How does a binder grip a helical surface where oily side chains sit right beside charged ones? It has to cover the hydrophobic groups while leaving the charges either a hydrogen-bond partner or access to water. That is the problem posed by our target, a QLRG-family DNA packaging protein from Negativicutes.

The target sequence, which may be one domain of the protein: MILEELKNYLRTDSNEDDPLIERLAEIADSYIRNSVSNYDEKMKNSDFVKLSDMAKLAIVAELYENRNDTKQQDYSFTIRSIIEQLKWSY

The starting binder, a nanobody (VHH): QVQLVETGGGLVQPGGSLRLSCTASGFTSLFYYLNWVRQAPGKGLEWLSLITSVGTYISYADSVKGRFTISRDNAKNTLYLQMNSLQPDDTAVYFCARSYSPNSGRNLGPLDHWGQGTQVTVSS

Backbone model:
């Protein structure tokens, strides 16, 4: 189940943040899907799917860790590097 | 092994209701869409509805909007389709299927895994 796996990845077992985590998961999915041209064709490649999942999980984790921070910041170098691979290596 | 198994089909009278279930197992991907698709006798496939793996984004075909409700029980890895106000032209085999974007589902694009289907018959 994705919610339980997301919570394991985020290292939380409370139900308090479940609606937030669900919303962050949809934000991450939409962000990657809209950042990469030809997403639907690339998703036919299982390696692209795995890398895309990694990027989305990393985005959820970063947004969740900074959920009380009102300052807008760029995503980490690791996330940006994965997005560049998704854009150009597929 | 990825599996999708539909249950809950059967015979129902016009105006009746039926709830379909789809049990998912073996998924390794975390971000996906589960779709309901049907095929009436002698007809092509018709996309009906989708829901995200998390369960918060939902979309319906115009033909079933207001009558059908898609939902998910994450604890049971089960997808549901509540069908109300059923009419004879809802008679079909109903499938659940996985996609990686909402447009793939709605356009019957790449649906990478399908269940076996469950028969729904609406008849006096």
């Amino acid at each position: 189940m994705i919610l339980e796996e997301l919570k394991n990845y985020l290292r939380t077992d409370s139900n308090e943040d479940d609606p937030l985590i669900e919303r962050l998961a949809e934000i991450a999915d939409s962000y990657i899907r809209n950042s990469v041209s030809n997403y639907d064709e690339k998703m036919k490649n299982s390696d692209f799917v795995k890398l895309s999942d990694m990027a989305k999980l990393a985005i959820v984790a970063e947004l969740y860790e900074n959920r009380n921070d009102t300052k807008q910041q760029d995503y980490s170098f690791t996330i940006r590097s994965i997005i560049e691979q998704l854009k150009w290596s597929y | 092994q990825v599996q999708l198994v539909e249950t809950g089909g059967g015979l129902v009278q016009p105006g009746g209701s039926l709830r379909l279930s789809c049990t998912a197992s073996g998924f390794t991907s975390l971000f996906y869409y589960l779709n309901w698709v049907r095929q009436a006798p002698g007809k092509g496939l018709e996309w009906l509805s989708l829901i995200t793996s998390v369960g918060t984004y939902i979309s319906y075909a115009d033909s079933v909007k207001g009558r059908f409700t898609i939902s998910r029980d994450n604890a049971k890895n089960t997808l549901y389709l509540q069908m109300n106000s059923l009419q004879p032209d809802d008679t079909a085999v109903y499938f659940c299927a996985r996609s990686y974007s909402p447009n793939s589902g709605r356009n019957l694009g790449p649906l990478d895994h399908w269940g076996q289907g469950t028969q729904v018959t609406v008849s006096s």

No experiment stands behind the structures or binding outcomes here; both are computed predictions. Residues are numbered sequentially along each chain, without an antibody numbering scheme.

At the start, all three binding loops reach the target. CDR1 meets a mixed patch that includes target A25, D53 and L57, CDR2 lies against I2, E22 and E26, and CDR3 reaches the region around D40 and M43. Each design mutates the parent sequence, meaning the best binder so far, and is compared with it.

What does S104M do to predicted binding strength?

Prediction: It decreases. In the parent, this CDR3 serine only grazes target D40, and with methionine the binder cannot be placed reliably. A long, oily side chain may be a poor neighbour for a carboxylate, though so faint a contact explains little.

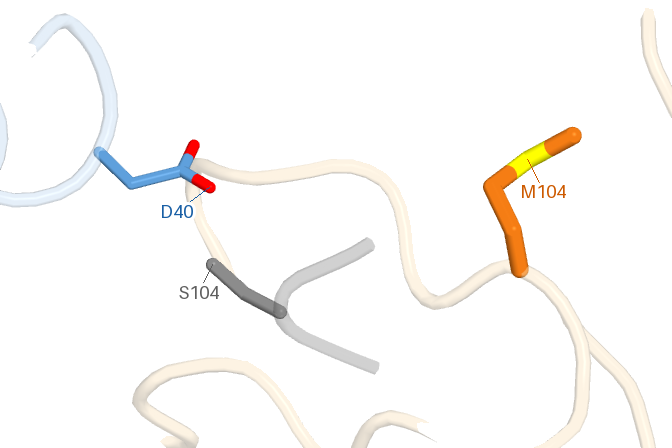
S104M beside target D40, overlaid on the parent's pose, with the old side chain gray, the new one orange and target residues blue. These views use one predicted model apiece and draw its polar contacts as dashes; some don't hold up in repeat predictions, and the text doesn't count them.

What is the predicted consequence of T52N/V54T?

Prediction: Improvement. Both CDR2 positions keep their partners: asparagine 52 hydrogen-bonds to target E26 as threonine did, and threonine 54 rests against target I2 and E22 as valine did. These contacts don't explain the gain, and neither mutation can be credited alone. Both enter the parent sequence.

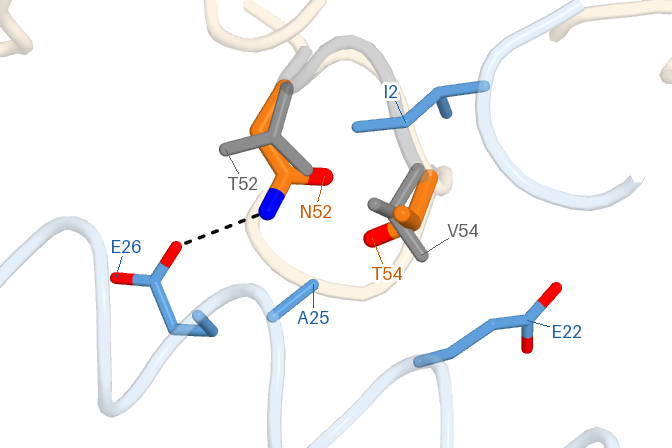
T52N and V54T with target I2, E22, A25 and E26.

True or false: Y33N/T56H and the parent are predicted to bind about equally?

Prediction: False; the variant is far worse. Binder Y33, in CDR1, hydrogen-bonds to target D29 and R33, while T56, in CDR2, sits against target E22. The variant has no dependable binding geometry. Asparagine is probably too short to reach tyrosine's partners, but the bulkier histidine could also contribute.

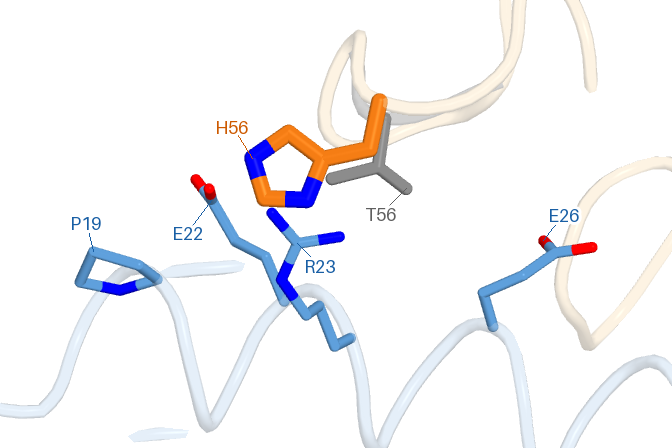
T56H on the parent's pose, with target P19, E22, R23 and E26.

Does predicted binding go down after Y57T?

Prediction: Yes, a long way. This CDR2 tyrosine only brushes target E26, yet replacing it in this parent leaves the complex uncertain. That light contact doesn't account for so large a loss.

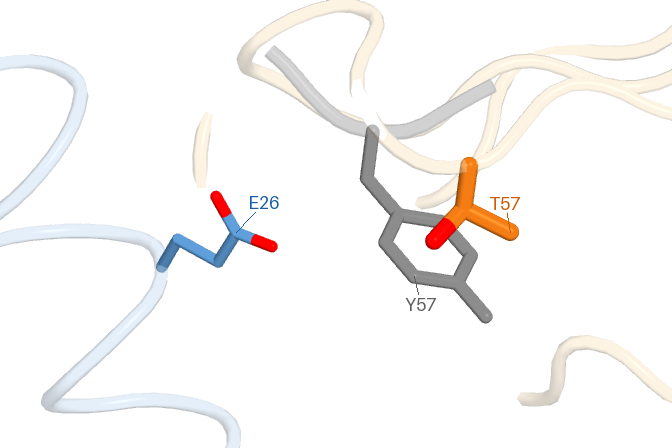
Y57T beside target E26.

Which way does modelled binding move with F31A?

Prediction: Sharply downward. The CDR1 phenylalanine nestles among target I2, A25, D29, D53, K56 and L57, where its ring can cover both hydrophobic side chains and the carbon stems of charged ones. Alanine's methyl group would leave most of that space empty, a likely reason no convincing complex emerges.

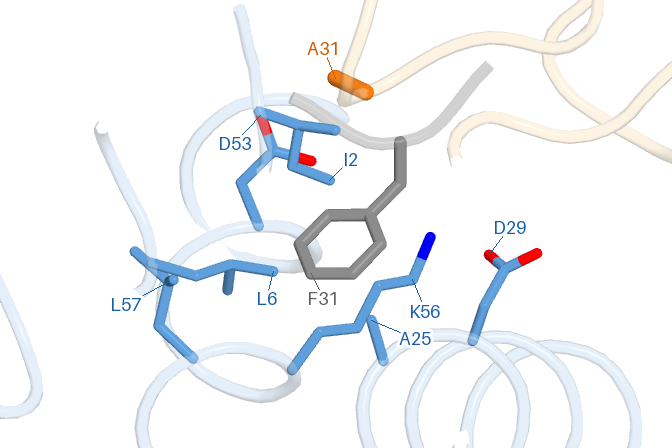
F31A on the parent's pose, among target I2, A25, D29, D53, K56 and L57.

Is S53T expected to enhance affinity, reduce it or leave it alone?

Prediction: It reduces affinity greatly. Binder S53, in CDR2, lies against target I2, and the threonine variant finds no clear seat. Threonine keeps the hydroxyl and adds only a methyl branch, which suggests that the site or the loop has little room to spare.

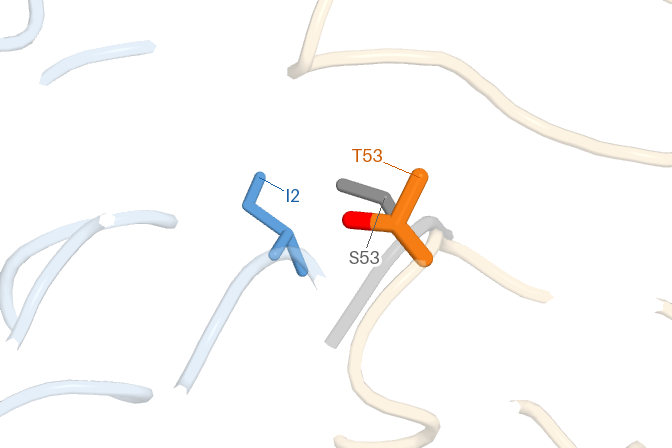
S53T beside target I2.

How does S29T/S53T affect computed binding strength?

Prediction: It falls steeply. In the parent, S29 of CDR1 hydrogen-bonds to target D53, and binder S53 touches target I2. With both serines replaced, the binder's position is unresolved. S53T was already very costly alone, so we learn little about S29T.

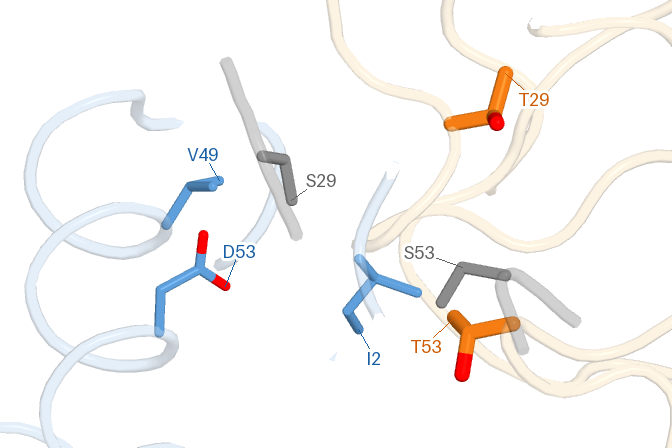
S29T and S53T on the parent's pose, with target I2, V49 and D53.

What verdict sums up predicted binding after S29G?

Prediction: Decline. Glycine has no hydroxyl to offer target D53, so the hydrogen bond gives way to glancing contact with target V49 and D53. Losing that bond is a plausible cause, and glycine may also loosen CDR1.

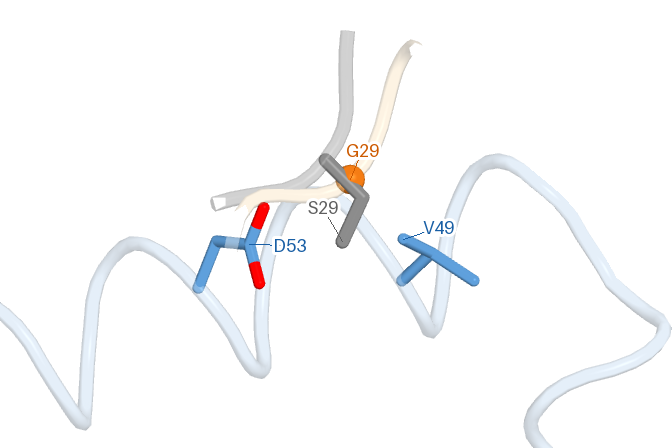
S29G with target V49 and D53.

Is it true that S29G/Y100K matches the parent in predicted binding?

Prediction: No; it is much worse. Besides giving up the serine's bond to target D53, this design replaces the CDR3 ring that leans on target M43 and V49, and it yields no trustworthy arrangement. The drop exceeds that of S29G alone, suggesting that a charged lysine is a poor cover for this hydrophobic patch.

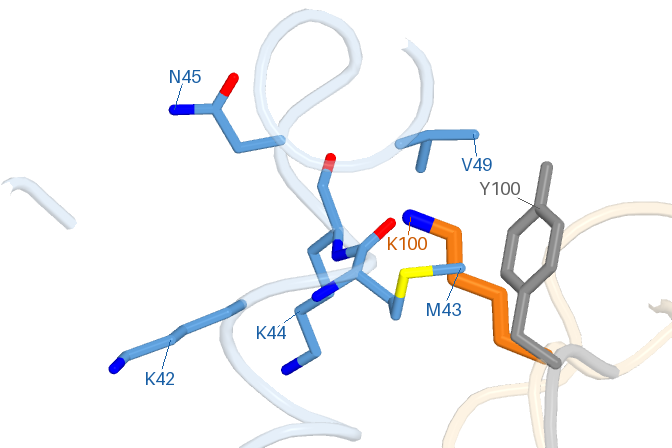
Y100K on the parent's pose, with target K42, M43, K44 and V49.

Is binding expected to weaken with T54Y/T56S?

Prediction: No, it stays about level. Binder T54 touched target I2 and E22; tyrosine spreads across I2, A25, E26 and D29 and hydrogen-bonds to D29. Meanwhile, serine at binder position 56 loses threonine's contact with target E22 and finds no lasting partner. A gain and a loss may be cancelling out, and the parent sequence stays as it is.

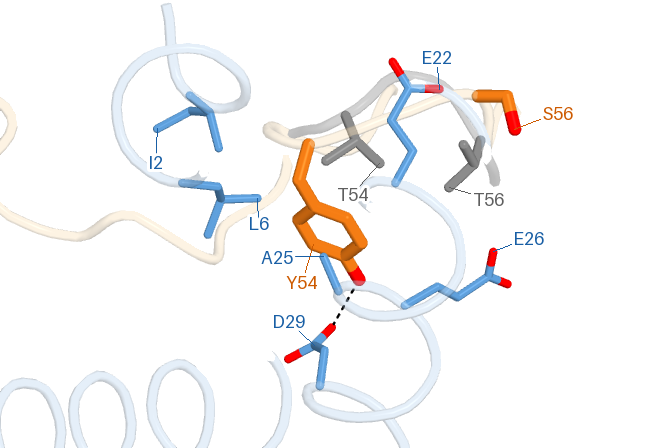
T54Y and T56S with target I2, E22, A25, E26 and D29.

In which direction does L30K/N52K push predicted binding?

Prediction: Far downward. Binder L30, in CDR1, tucks against target I2, E5 and L57 while its backbone hydrogen-bonds to D53, and binder N52 bonds to target E26. Lysines might look attractive near these acidic residues, but the variant has no well-defined docking. Burying a charge in leucine's place may be costly, although the two mutations can't be separated.

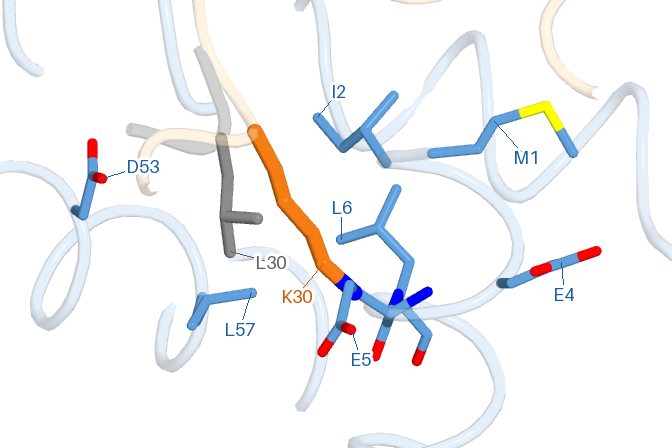
L30K on the parent's pose, with target I2, E5, D53 and L57.

How should we class F31Y/P102V for predicted affinity: enhancing, reducing or neutral?

Prediction: Strongly reducing. Binder F31 fills the patch around target A25 and L57, and P102, in CDR3, rests on target R33. The variant's contacts can't be assigned with confidence. Tyrosine's extra hydroxyl may not fit, valine may fail to hold the loop as proline does, or both.

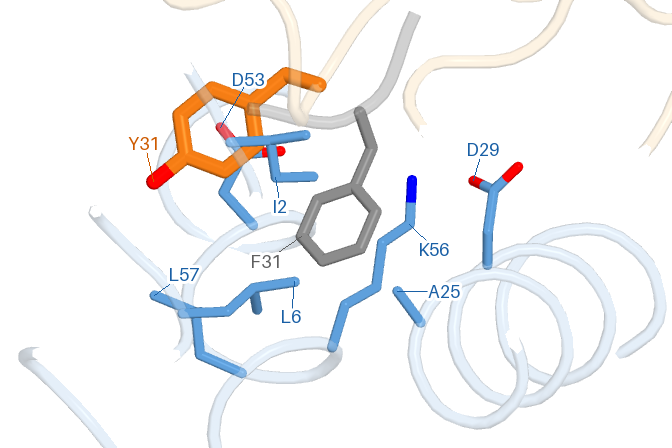
F31Y on the parent's pose, among target I2, A25, D29, D53, K56 and L57.

What impact does P102Q have on modelled binding strength?

Prediction: It decreases greatly. Here the proline is changed alone, and that is enough to leave the binder without a settled position. Its ring probably serves both as a compact surface against target R33 and as a brace for CDR3, jobs for which flexible glutamine is ill suited.

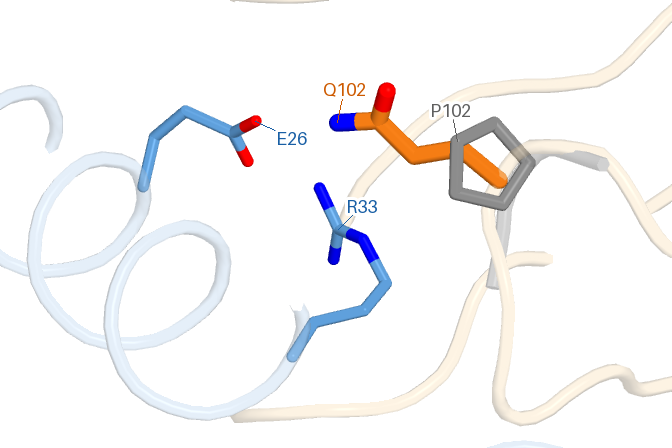
P102Q on the parent's pose, with target E26 and R33.

What is expected of binding with Y33D/Y100V?

Prediction: Decline, and a large one. Binder Y33 bonds to target D29 and R33, and binder Y100 covers target M43 and V49; without them, no reliable complex appears. Aspartate would bring a negative charge near D29, and valine has much less reach than tyrosine. Either could be responsible.

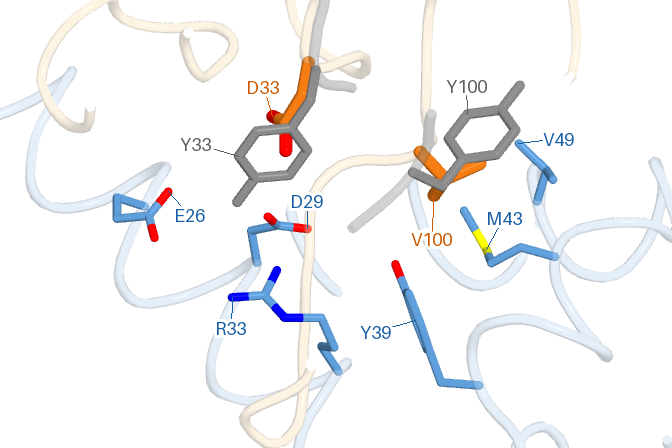
Y33D and Y100V on the parent's pose, with target D29, R33, M43 and V49.

True or false: T54L/P110Y leaves computed binding about where it was?

Prediction: False; it is far worse. In the parent, T54 meets target I2 and E22, and P110, in CDR3, lies against target K44. Where the new side chains sit is unclear. Position 54 has already accommodated tyrosine alongside T56S, so size alone is an unlikely problem there; leucine's shape or the bulky ring at 110 might be.

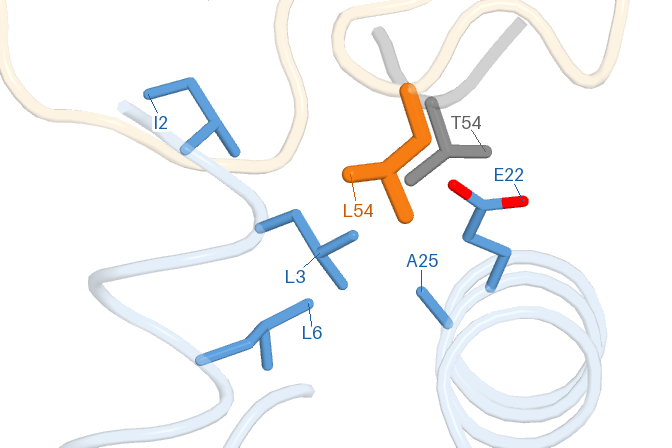
T54L with target I2, L3, L6, E22 and A25.

Does P110A lower predicted binding?

Prediction: No, it goes up instead. The proline's contact with target K44 disappears, and alanine merely skims target D40. The contacts don't explain the gain, but CDR3 may settle better with a small, less constrained residue here. P110A joins the parent sequence.

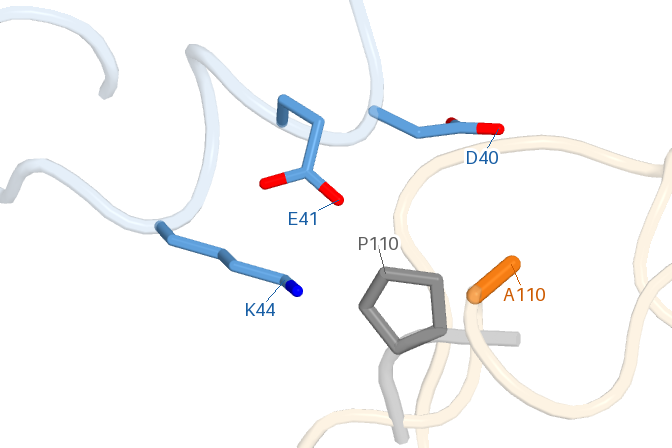
P110A with target D40, E41 and K44.

Which way does computed binding go with T54V/Y57T?

Prediction: Upward. Binder position 54 returns to its starting valine, keeping contact with target E22 but not I2. At position 57, the tyrosine that lies against target E26 in this parent becomes a threonine that hydrogen-bonds to it, a good match for a carboxylate. Y57T alone did very badly earlier, so its effect seems to depend on V54, A110 or both. Both mutations are carried forward.

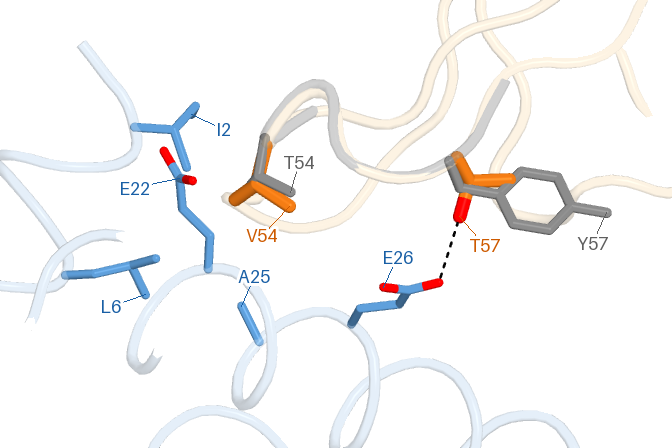
T54V and Y57T with target I2, E22, A25 and E26.

Is F31R/Y100A predicted to be affinity-enhancing, affinity-reducing or neutral?

Prediction: Affinity-reducing, by a wide margin. Arginine puts a charge where binder F31 lay against target A25, K56 and L57, and alanine removes the ring covering target M43 and V49. No credible placement remains, probably because aromatic packing is lost in both loops, though the share of each is unknown.

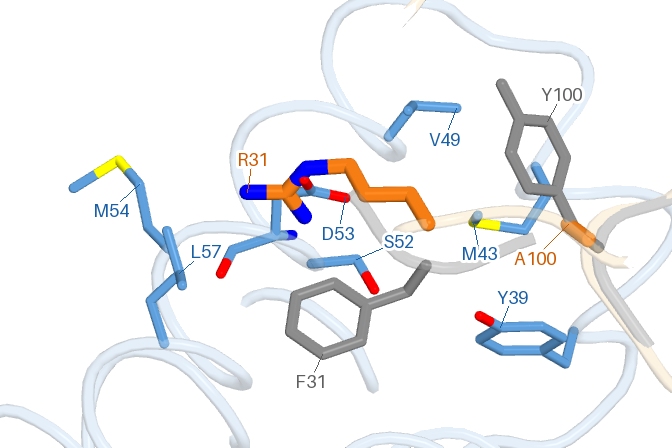
F31R and Y100A on the parent's pose, with target M43, V49, D53 and L57.

The best design overall is the one produced by T54V/Y57T. It differs from the start by T52N/Y57T/P110A, is predicted to bind far better, and has a confidently modelled interface.

Its sequence: QVQLVETGGGLVQPGGSLRLSCTASGFTSLFYYLNWVRQAPGKGLEWLSLINSVGTTISYADSVKGRFTISRDNAKNTLYLQMNSLQPDDTAVYFCARSYSPNSGRNLGALDHWGQGTQVTVSS

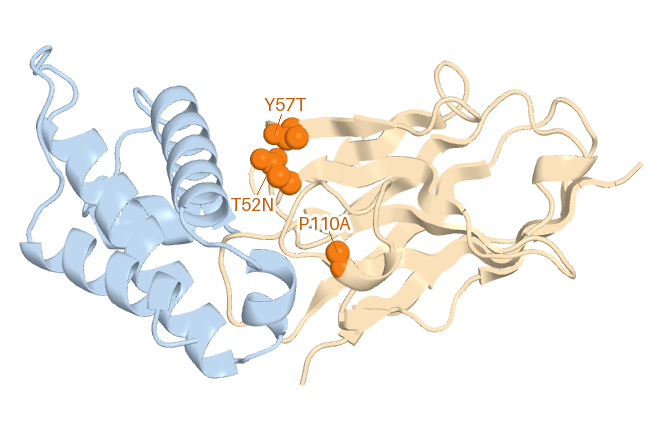
The whole final complex, with the target pale blue, the binder pale orange and the side chains that differ from the start as orange spheres.

So what does this target want from a binder? In CDR1, the predictions favor a hydrophobic centre with hydrogen bonds around it. Binder L30 and F31 cover the patch at target L57, with the phenylalanine extending to A25 and K56. The S29 hydroxyl and the L30 backbone engage target D53, and binder Y33 reaches target D29 and R33. Single mutations support F31 and S29, while the case for L30 and Y33 rests on their contacts and on paired changes.

In CDR2, they favor compact side chains facing the target's glutamates: valine 54 and threonine 56 against E22, and the hydroxyls of threonines 56 and 57 bonded to E26. Threonine 57 is favored only in the company of V54 and A110. Position 53 does better as serine than threonine, and N52 is retained, though it is not among the final interface contacts.

In CDR3, they favor an aromatic Y100 over target M43 and V49, a proline at 102 against target R33, and a small alanine at 110, with polar S101 and N103 bonding to target D40. The changes to avoid are shrinking the aromatic residues at binder positions 31, 33 and 100, putting charges on the hydrophobic patches, replacing P102, and adding bulk at 53 or 104.